The target is a thioredoxin-like fold domain-containing protein from Gammaproteobacteria.

Target sequence: MAFITMVKKLGRDGQPCAKCRDVEARMRREGLFEQIDRVVVAQEGDLDSEGMRLAQIYQVERAPFFLVADSNGDVQIYTVYFKLLREVLRPAETKRSIPPGPLFNPSLVN

Starting minibinder: MKLKEIIEILEEIIDRLDYELIINSPKGMPINIGGVIFPEENYKYLYRVLERLEEILEELKKIAQ

Predicted starting complex, target first:
């Protein structure tokens, strides 16, 4: 049972950053947004906003990012949406369905 | 070029590819349905590329510690 916090950045005009907006829209279309337990704002120009404080604590410079806490209190940080999807939001679907392709040749990794 | 700079460049590449997939890959794309033809297979390939870049980034960060 993971507790998922999404941190989104708002510009000085009060608008979310483009990636923040598009990630949330995609999660809603895919029916995944209900897995987000909490949404926190990092307000540009306000270092005391909760999202800016979290970004400083976890040394994150990109938005949106996600904090995934397990029952032991260990926190994993996700800045890559498709990693969050693969490891947290839909882990069974993505791991089972992708057979090895040419790009998974071990010689290309090494 | 220093390892920290390499890590920063890779983070930017990963962030950009992630975002392009968010906006360009098919909405509601069925992961397990053999659909057809072309756009689905291309995006499966790009998802694999992204995953490999993420793995490389994590290994570089371990070295930089």
């Amino acid at each position: 049972m993971a507790f998922i916090t999404m941190v989104k950045k708002l510009g000085r005009d009060g608008q979310p950053c483009a990636k923040c907006r598009d990630v949330e829209a995609r999660m809603r279309r895919e029916g995944l947004f209900e897995q987000i337990d909490r949404v926190v704002v990092a307000q540009e120009g306000d270092l005391d906003s909760e999202g800016m404080r979290l970004a400083q604590i976890y040394q994150v410079e990109r938005a949106p990012f996600f904090l995934v806490a397990d029952s032991n209190g260990d926190v994993q940080i996700y800045t890559v949406y498709f990693k969050l999807l693969r490891e947290v939001l839909r882990p069974a679907e993505t791991k089972r369905s992708i057979p090895p392709g040419p790009l998974f040749n071990p010689s290309l990794v090494n | 070029m220093k390892l920290k700079e390499i890590i920063e460049i890779l983070e930017e590449i990963i962030d950009r590819l992630d975002y392009e997939l968010i906006i360009n890959s098919p909405k509601g794309m069925p992961i397990n349905i053999g659909g057809v033809i072309f756009p689905e297979e291309n995006y499966k390939y790009l998802y694999r590329v992204l995953e490999r870049l993420e793995e490389i980034l994590e290994e570089l960060k371990k070295i930089a510690q």

All structures and binding effects described here were computed rather than measured, and may be mistaken.

## Variant 1

With Asp15→Gly/Ile22→Leu in the binder, the modelled interface deteriorated sharply, leaving no reliable pose. On the binder's first helix, Asp15 had formed salt bridges with target Lys19 and Arg62, while Ile22 lay against target Asp22, Val23, Arg26, Tyr81 and Phe82. Glycine removes the charge and tends to destabilize helices, and leucine branches differently, so either swap could have been responsible.

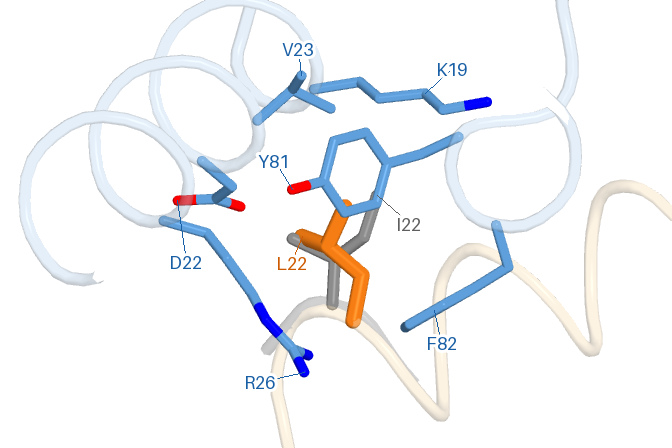
Ile22→Leu near target Val23, Arg26, Tyr81 and Phe82, with the old side chain gray, the new one orange and target residues blue. In every panel, a dashed line is a polar contact in that particular model; the description keeps to bonds found in a majority of the models.

## Variant 2

Glu11→Lys/Tyr19→Phe/Arg48→Lys was strongly disfavored by the calculation. Binder Tyr19 had rested on target Ala18, Lys19 and Asp22 and hydrogen-bonded to that aspartate, which a phenylalanine side chain cannot do. The other two positions only grazed the target, although Lys11 would bring positive charge near target Arg62. No dependable pose emerged.

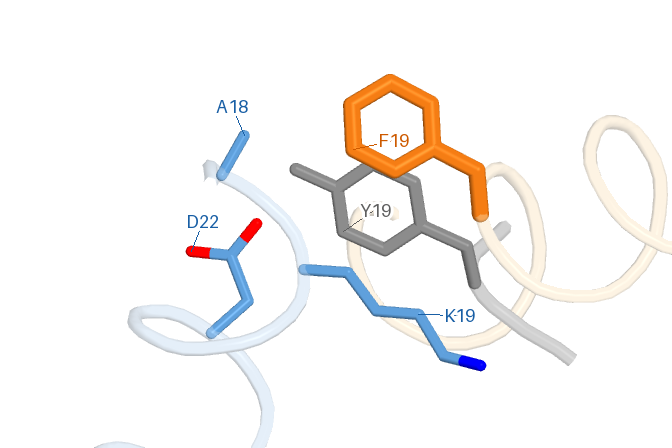
Tyr19→Phe beside target Ala18, Lys19 and Asp22.

## Variant 3

Ile22→Val/Arg48→Glu was predicted to bind better and became the running best. Valine kept isoleucine's partners, including the backbone hydrogen bond to target Arg26. On the second helix, Glu48 only brushed target Pro100. The contacts do not explain the gain, though replacing a positive charge with a negative one may suit this basic target surface.

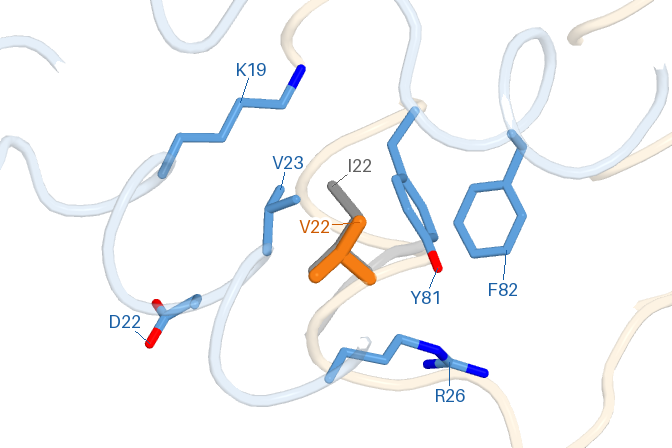
Ile22→Val among target Asp22, Val23, Arg26, Tyr81 and Phe82.

## Variant 4

Asp18→Arg/Val22→Ala made the modelled interaction much weaker, and its pose uncertain. Binder Asp18 had paired with target Lys19 and hydrogen-bonded to the backbone of target Tyr81 and Phe82. Arginine would probably repel the lysine and cannot accept those bonds, while alanine would fill less space at position 22.

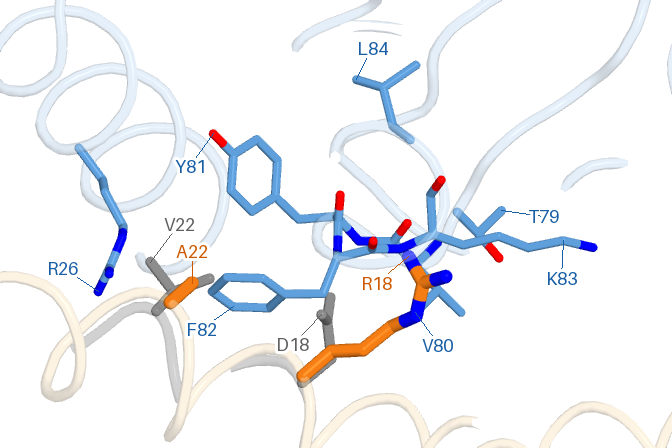
Asp18→Arg/Val22→Ala laid onto the earlier pose, near target Arg26, Val80, Tyr81 and Phe82.

## Variant 5

The calculation heavily disfavored Asp18→Ile/Glu54→Ile and found no convincing placement. Both swaps traded an acid for a hydrocarbon, removing the groups that had formed salt bridges with target Lys19 and Arg86, respectively. Isoleucine at 18 also had no side-chain oxygen to offer the target backbone.

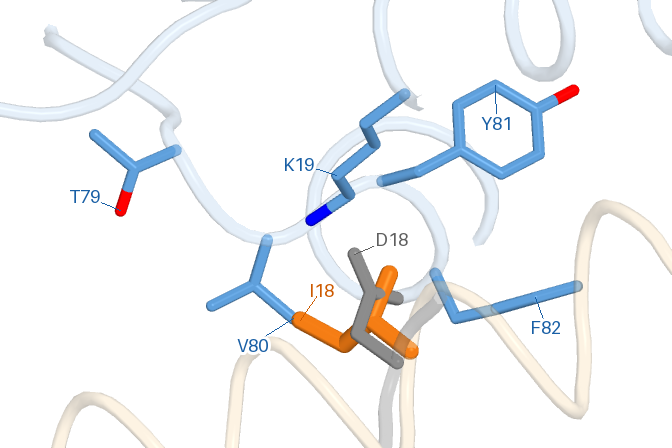
Asp18→Ile overlaid on the earlier pose, by target Lys19, Tyr81 and Phe82.

## Variant 6

Glu11→Arg/Pro26→Val was predicted to bind far worse, with no trustworthy pose. The backbone of binder Pro26 had hydrogen-bonded to target Arg26, and the proline ring may have helped position it. Arg11, meanwhile, would put a like charge near target Arg62.

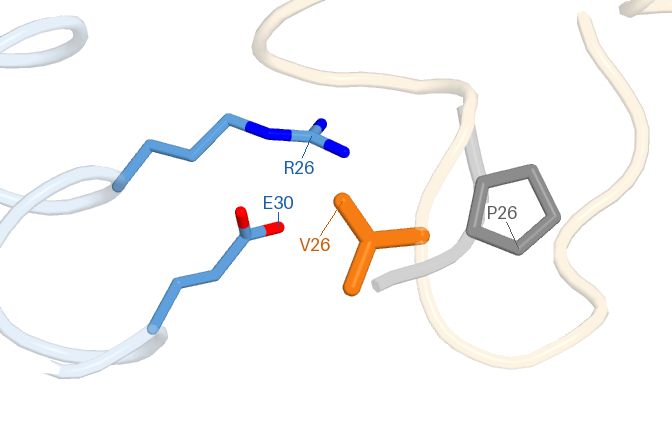
Pro26→Val placed on the earlier pose, beside target Arg26 and Glu30.

## Variant 7

With Asp18→Glu/Ser25→Glu/Glu54→Thr, the modelled interface improved, giving a new running best. The longer Glu18 retained the salt bridge and backbone hydrogen bonds while adding packing against target Lys19 and Phe82. Glu25 replaced serine's hydrogen bonds to target Arg26 with a salt bridge. Thr54 gave up the bridge to target Arg86 but lay against target Val80 and Lys83.

The pose also shifted, bringing binder Pro26 and Tyr47 into new contacts with target Arg26 and costing some hydrophobic packing elsewhere. No single swap could be credited.

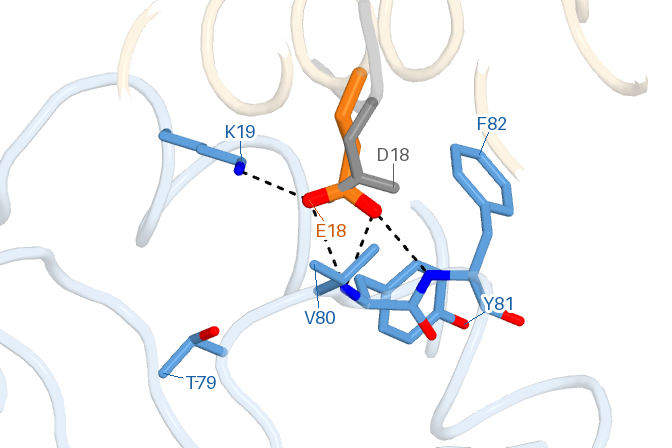
Asp18→Glu with target Lys19, Val80, Tyr81 and Phe82.

## Variant 8

After Glu11→Ser/Glu18→Tyr/Glu25→Ile, the modelled interaction was much weaker and the binder could not be placed reliably. Glu11 had been peripheral, but Glu18 and Glu25 had paired with target Lys19 and Arg26. Losing both salt bridges, and putting a bulky ring at 18, plausibly explained the decline.

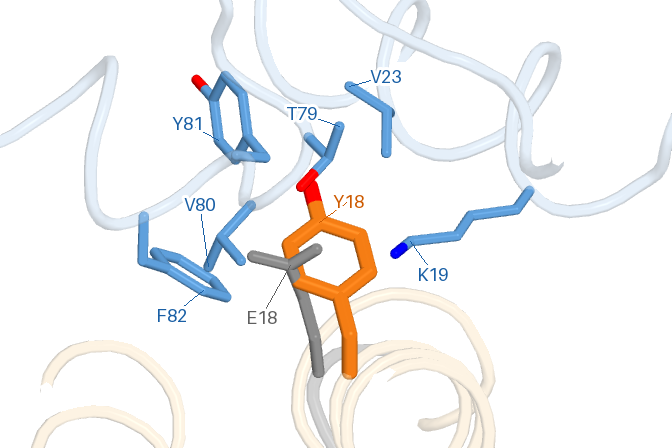
Glu18→Tyr superimposed on the earlier pose, near target Lys19, Tyr81 and Phe82.

## Variant 9

Glu12→Asp/Leu50→Ser was strongly disfavored by the calculation, yielding no credible pose. Binder Glu12 had leaned on target Arg62, and Leu50 on target Phe82. A small, polar serine is a poor partner for that ring and might also loosen the packing between the binder's helices.

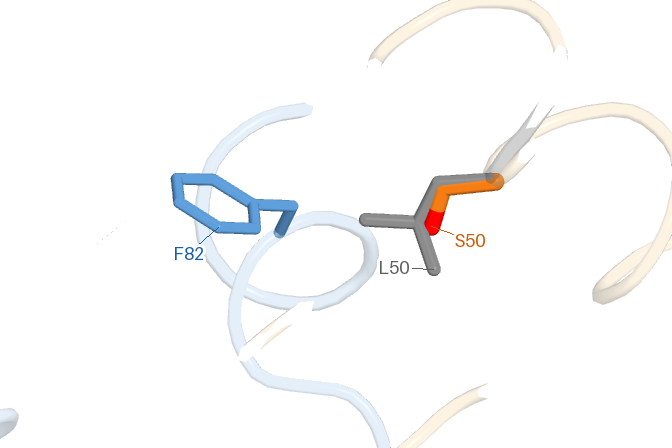
Leu50→Ser laid onto the earlier pose, next to target Phe82.

## Variant 10

The modelled interface deteriorated greatly with Tyr19→Val/Val22→Gln/Glu58→Asp, and no pose was dependable. Val19 lacked tyrosine's ring and its hydroxyl for target Asp22. Gln22 brought a polar amide to a position that had touched target Val23 and Phe82, and Asp58 shortened a side chain that had reached target Lys83. Any of these may have contributed.

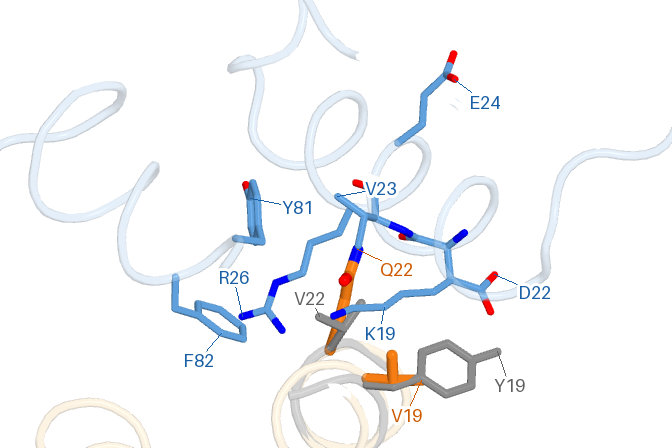
Tyr19→Val/Val22→Gln overlaid on the earlier pose, near target Lys19, Asp22, Val23 and Phe82.

## Variant 11

Glu8→Asp/Leu21→Tyr was predicted to bind much worse. Position 8 skimmed target Arg62 both before and after. Leu21 had touched target Phe82 and made a backbone hydrogen bond to target Arg26, whereas Tyr21 held no lasting contact. The binder shifted, perhaps to accommodate the ring: its Ile23 moved onto target Val23 and Tyr81, while its Val22 left target Asp22 and Val23.

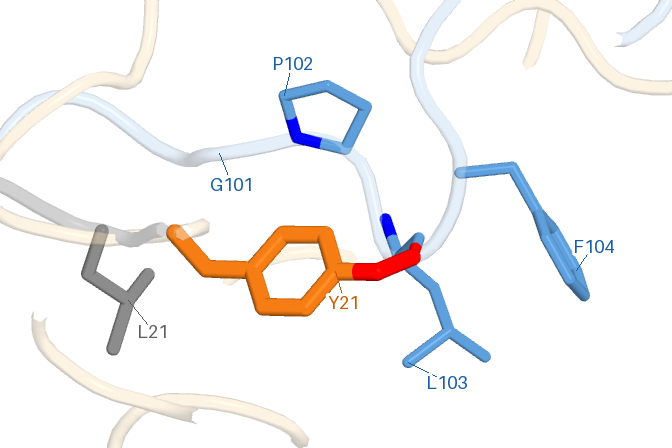
Leu21→Tyr with the old binder laid onto the new pose, near target Pro102, Leu103 and Phe104.

## Variant 12

Glu11→Pro/Ile14→Val left the modelled interaction far weaker, without a reliable pose. Although Glu11 hardly met the target, proline there could disrupt the first helix. Binder Ile14 had packed against target Val80, which the shorter valine might reach less well.

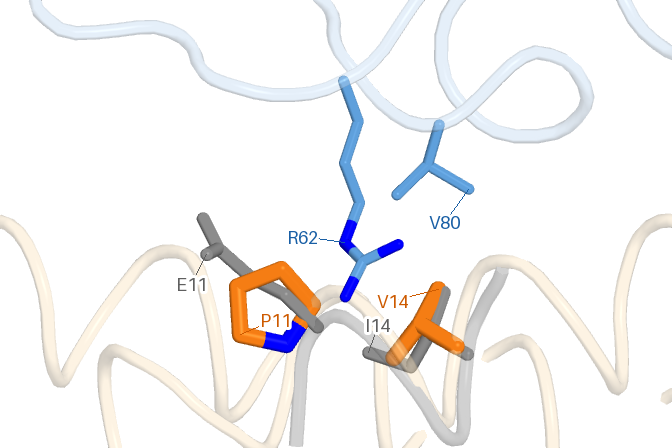
Glu11→Pro/Ile14→Val placed on the earlier pose, by target Arg62 and Val80.

## Variant 13

Val22→Ile/Glu55→Asp was favored by the calculation and took over as the running best. The restored Ile22 reached target Tyr81 again and kept its backbone hydrogen bond to target Arg26, though it no longer packed against that arginine. Asp55 formed a salt bridge with target Arg96, where Glu55 had had no stable partner. These gains apparently outweighed the loss of contacts from binder Leu21 to target Phe82 and binder Tyr47 to target Arg26.

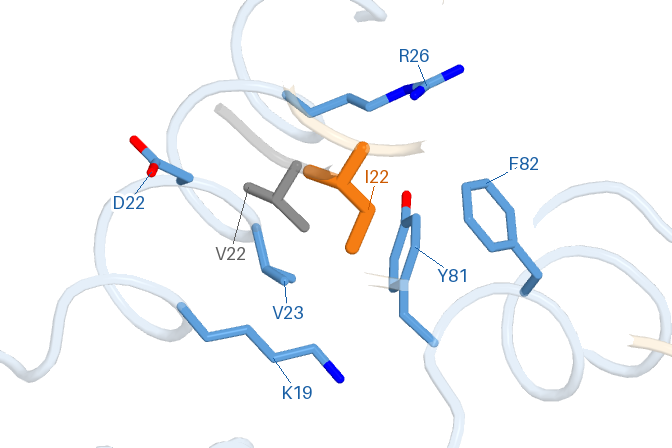
Val22→Ile among target Asp22, Val23, Arg26, Tyr81 and Phe82.

## Variant 14

With Asp15→Arg/Arg52→Asn/Thr54→Glu, the modelled interface deteriorated markedly. Arg15 lost the salt bridges to target Lys19 and Arg62 and set its positive charge beside the latter. Binder Arg52 had packed against target Ile98 and hydrogen-bonded to the backbone of target Gly101, but asparagine kept neither contact. Glu54 recovered its bridge to target Arg86, evidently without compensating.

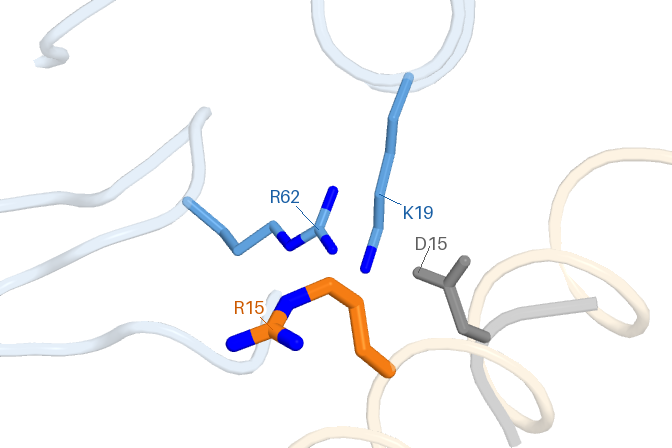
Asp15→Arg facing target Lys19 and Arg62.

## Variant 15

Tyr19→Leu/Glu51→Thr/Arg52→His was predicted to bind far worse. In a shifted pose, Leu19 still touched target Lys19 and Asp22 but lost target Ala18 and the hydrogen bond. Glu51 had formed a salt bridge with target Arg86, packed against target Arg96 and bonded to the backbone of target Ser97; threonine managed only a hydrogen bond to Arg86. His52 made no persistent contact.

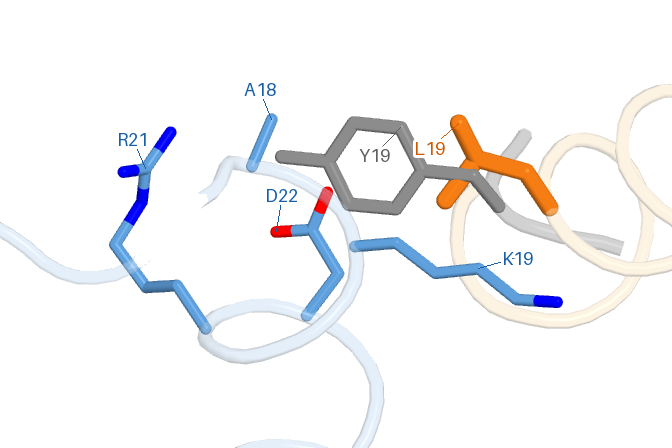
Tyr19→Leu beside target Ala18, Lys19, Arg21 and Asp22.

## Variant 16

The calculation strongly disfavored Glu25→Trp/Arg52→Phe. Neither aromatic side chain found a steady partner, so the salt bridge to target Arg26 and the contacts with target Ile98 and Gly101 disappeared. Binder Leu21 and Ile22 also lost their backbone hydrogen bonds to Arg26, suggesting that the disturbance spread along the helix.

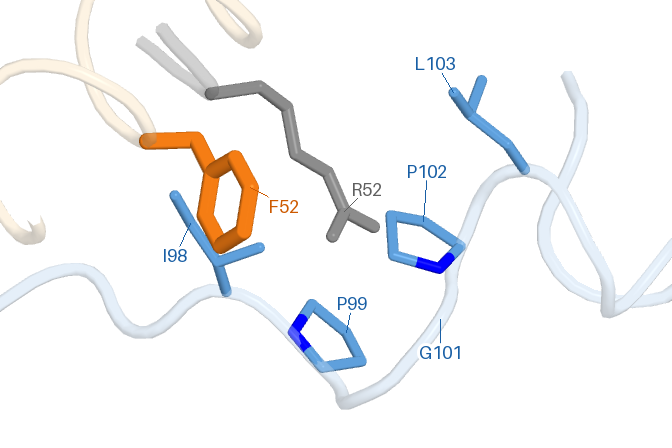
Arg52→Phe by target Ile98, Pro99, Gly101 and Leu103.

## Variant 17

Glu12→Ser/Glu18→Asp/Glu25→Ser made the modelled interaction weaker, though less drastically than in the other rejected variants. Position 12 stayed at the fringe of target Arg62. Asp18 kept its salt bridge and backbone hydrogen bonds but stopped packing against target Lys19 and Phe82, and Ser25 offered target Arg26 only a hydrogen bond. Since this reversed two swaps from variant 7, it supported those glutamates without separating their effects.

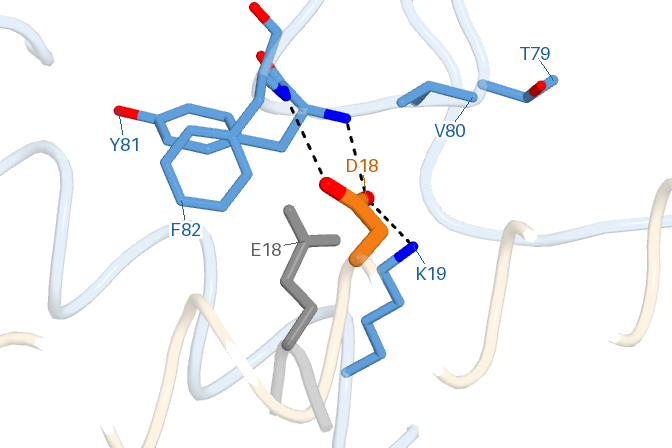
Glu18→Asp with target Lys19, Val80, Tyr81 and Phe82.

## What the target wants

Variant 13 was the best design overall. It carried Asp18→Glu/Ser25→Glu/Arg48→Glu/Glu54→Thr/Glu55→Asp, had a confidently modelled interface and was predicted to bind far better than the starting design.

Final sequence: MKLKEIIEILEEIIDRLEYELIINEPKGMPINIGGVIFPEENYKYLYEVLERLTDILEELKKIAQ

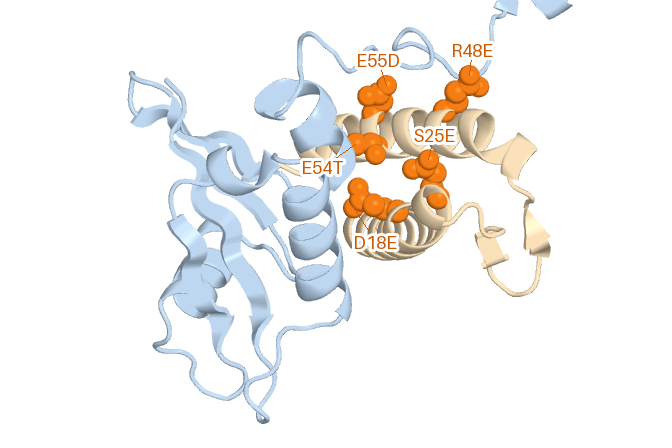
The final complex, with the target pale blue, the binder pale orange and side chains that differ from the start as orange spheres.

Because the swaps always came in groups, preferences at single positions are inferences. The predictions favor binder acids facing the target's basic residues: Asp15 for Lys19 and Arg62, Glu18 for Lys19, Glu25 for Arg26, Glu51 for Arg86 and Asp55 for Arg96. Position 18 appears especially demanding, since its carboxylate also engages the backbone of target Tyr81 and Phe82.

Alongside these charges, the predictions favor hydrophobic binder side chains: Ile14 against target Val80, Leu50 and Tyr47 against target Phe82, and isoleucine or valine at 22 against target Val23 and Phe82. Binder Tyr19 supplies a hydroxyl for target Asp22, and Arg52 is a useful positive charge whose long side chain reaches the target's Ile98–Gly101 loop.

The calculations disfavored variants with positive charge at binder positions 11, 15 or 18, aromatic rings at 18, 21, 25 or 52, or polar residues at 22 or 50. They also argued against replacing Tyr19 or Pro26, and against glycine or proline in the middle of the first helix.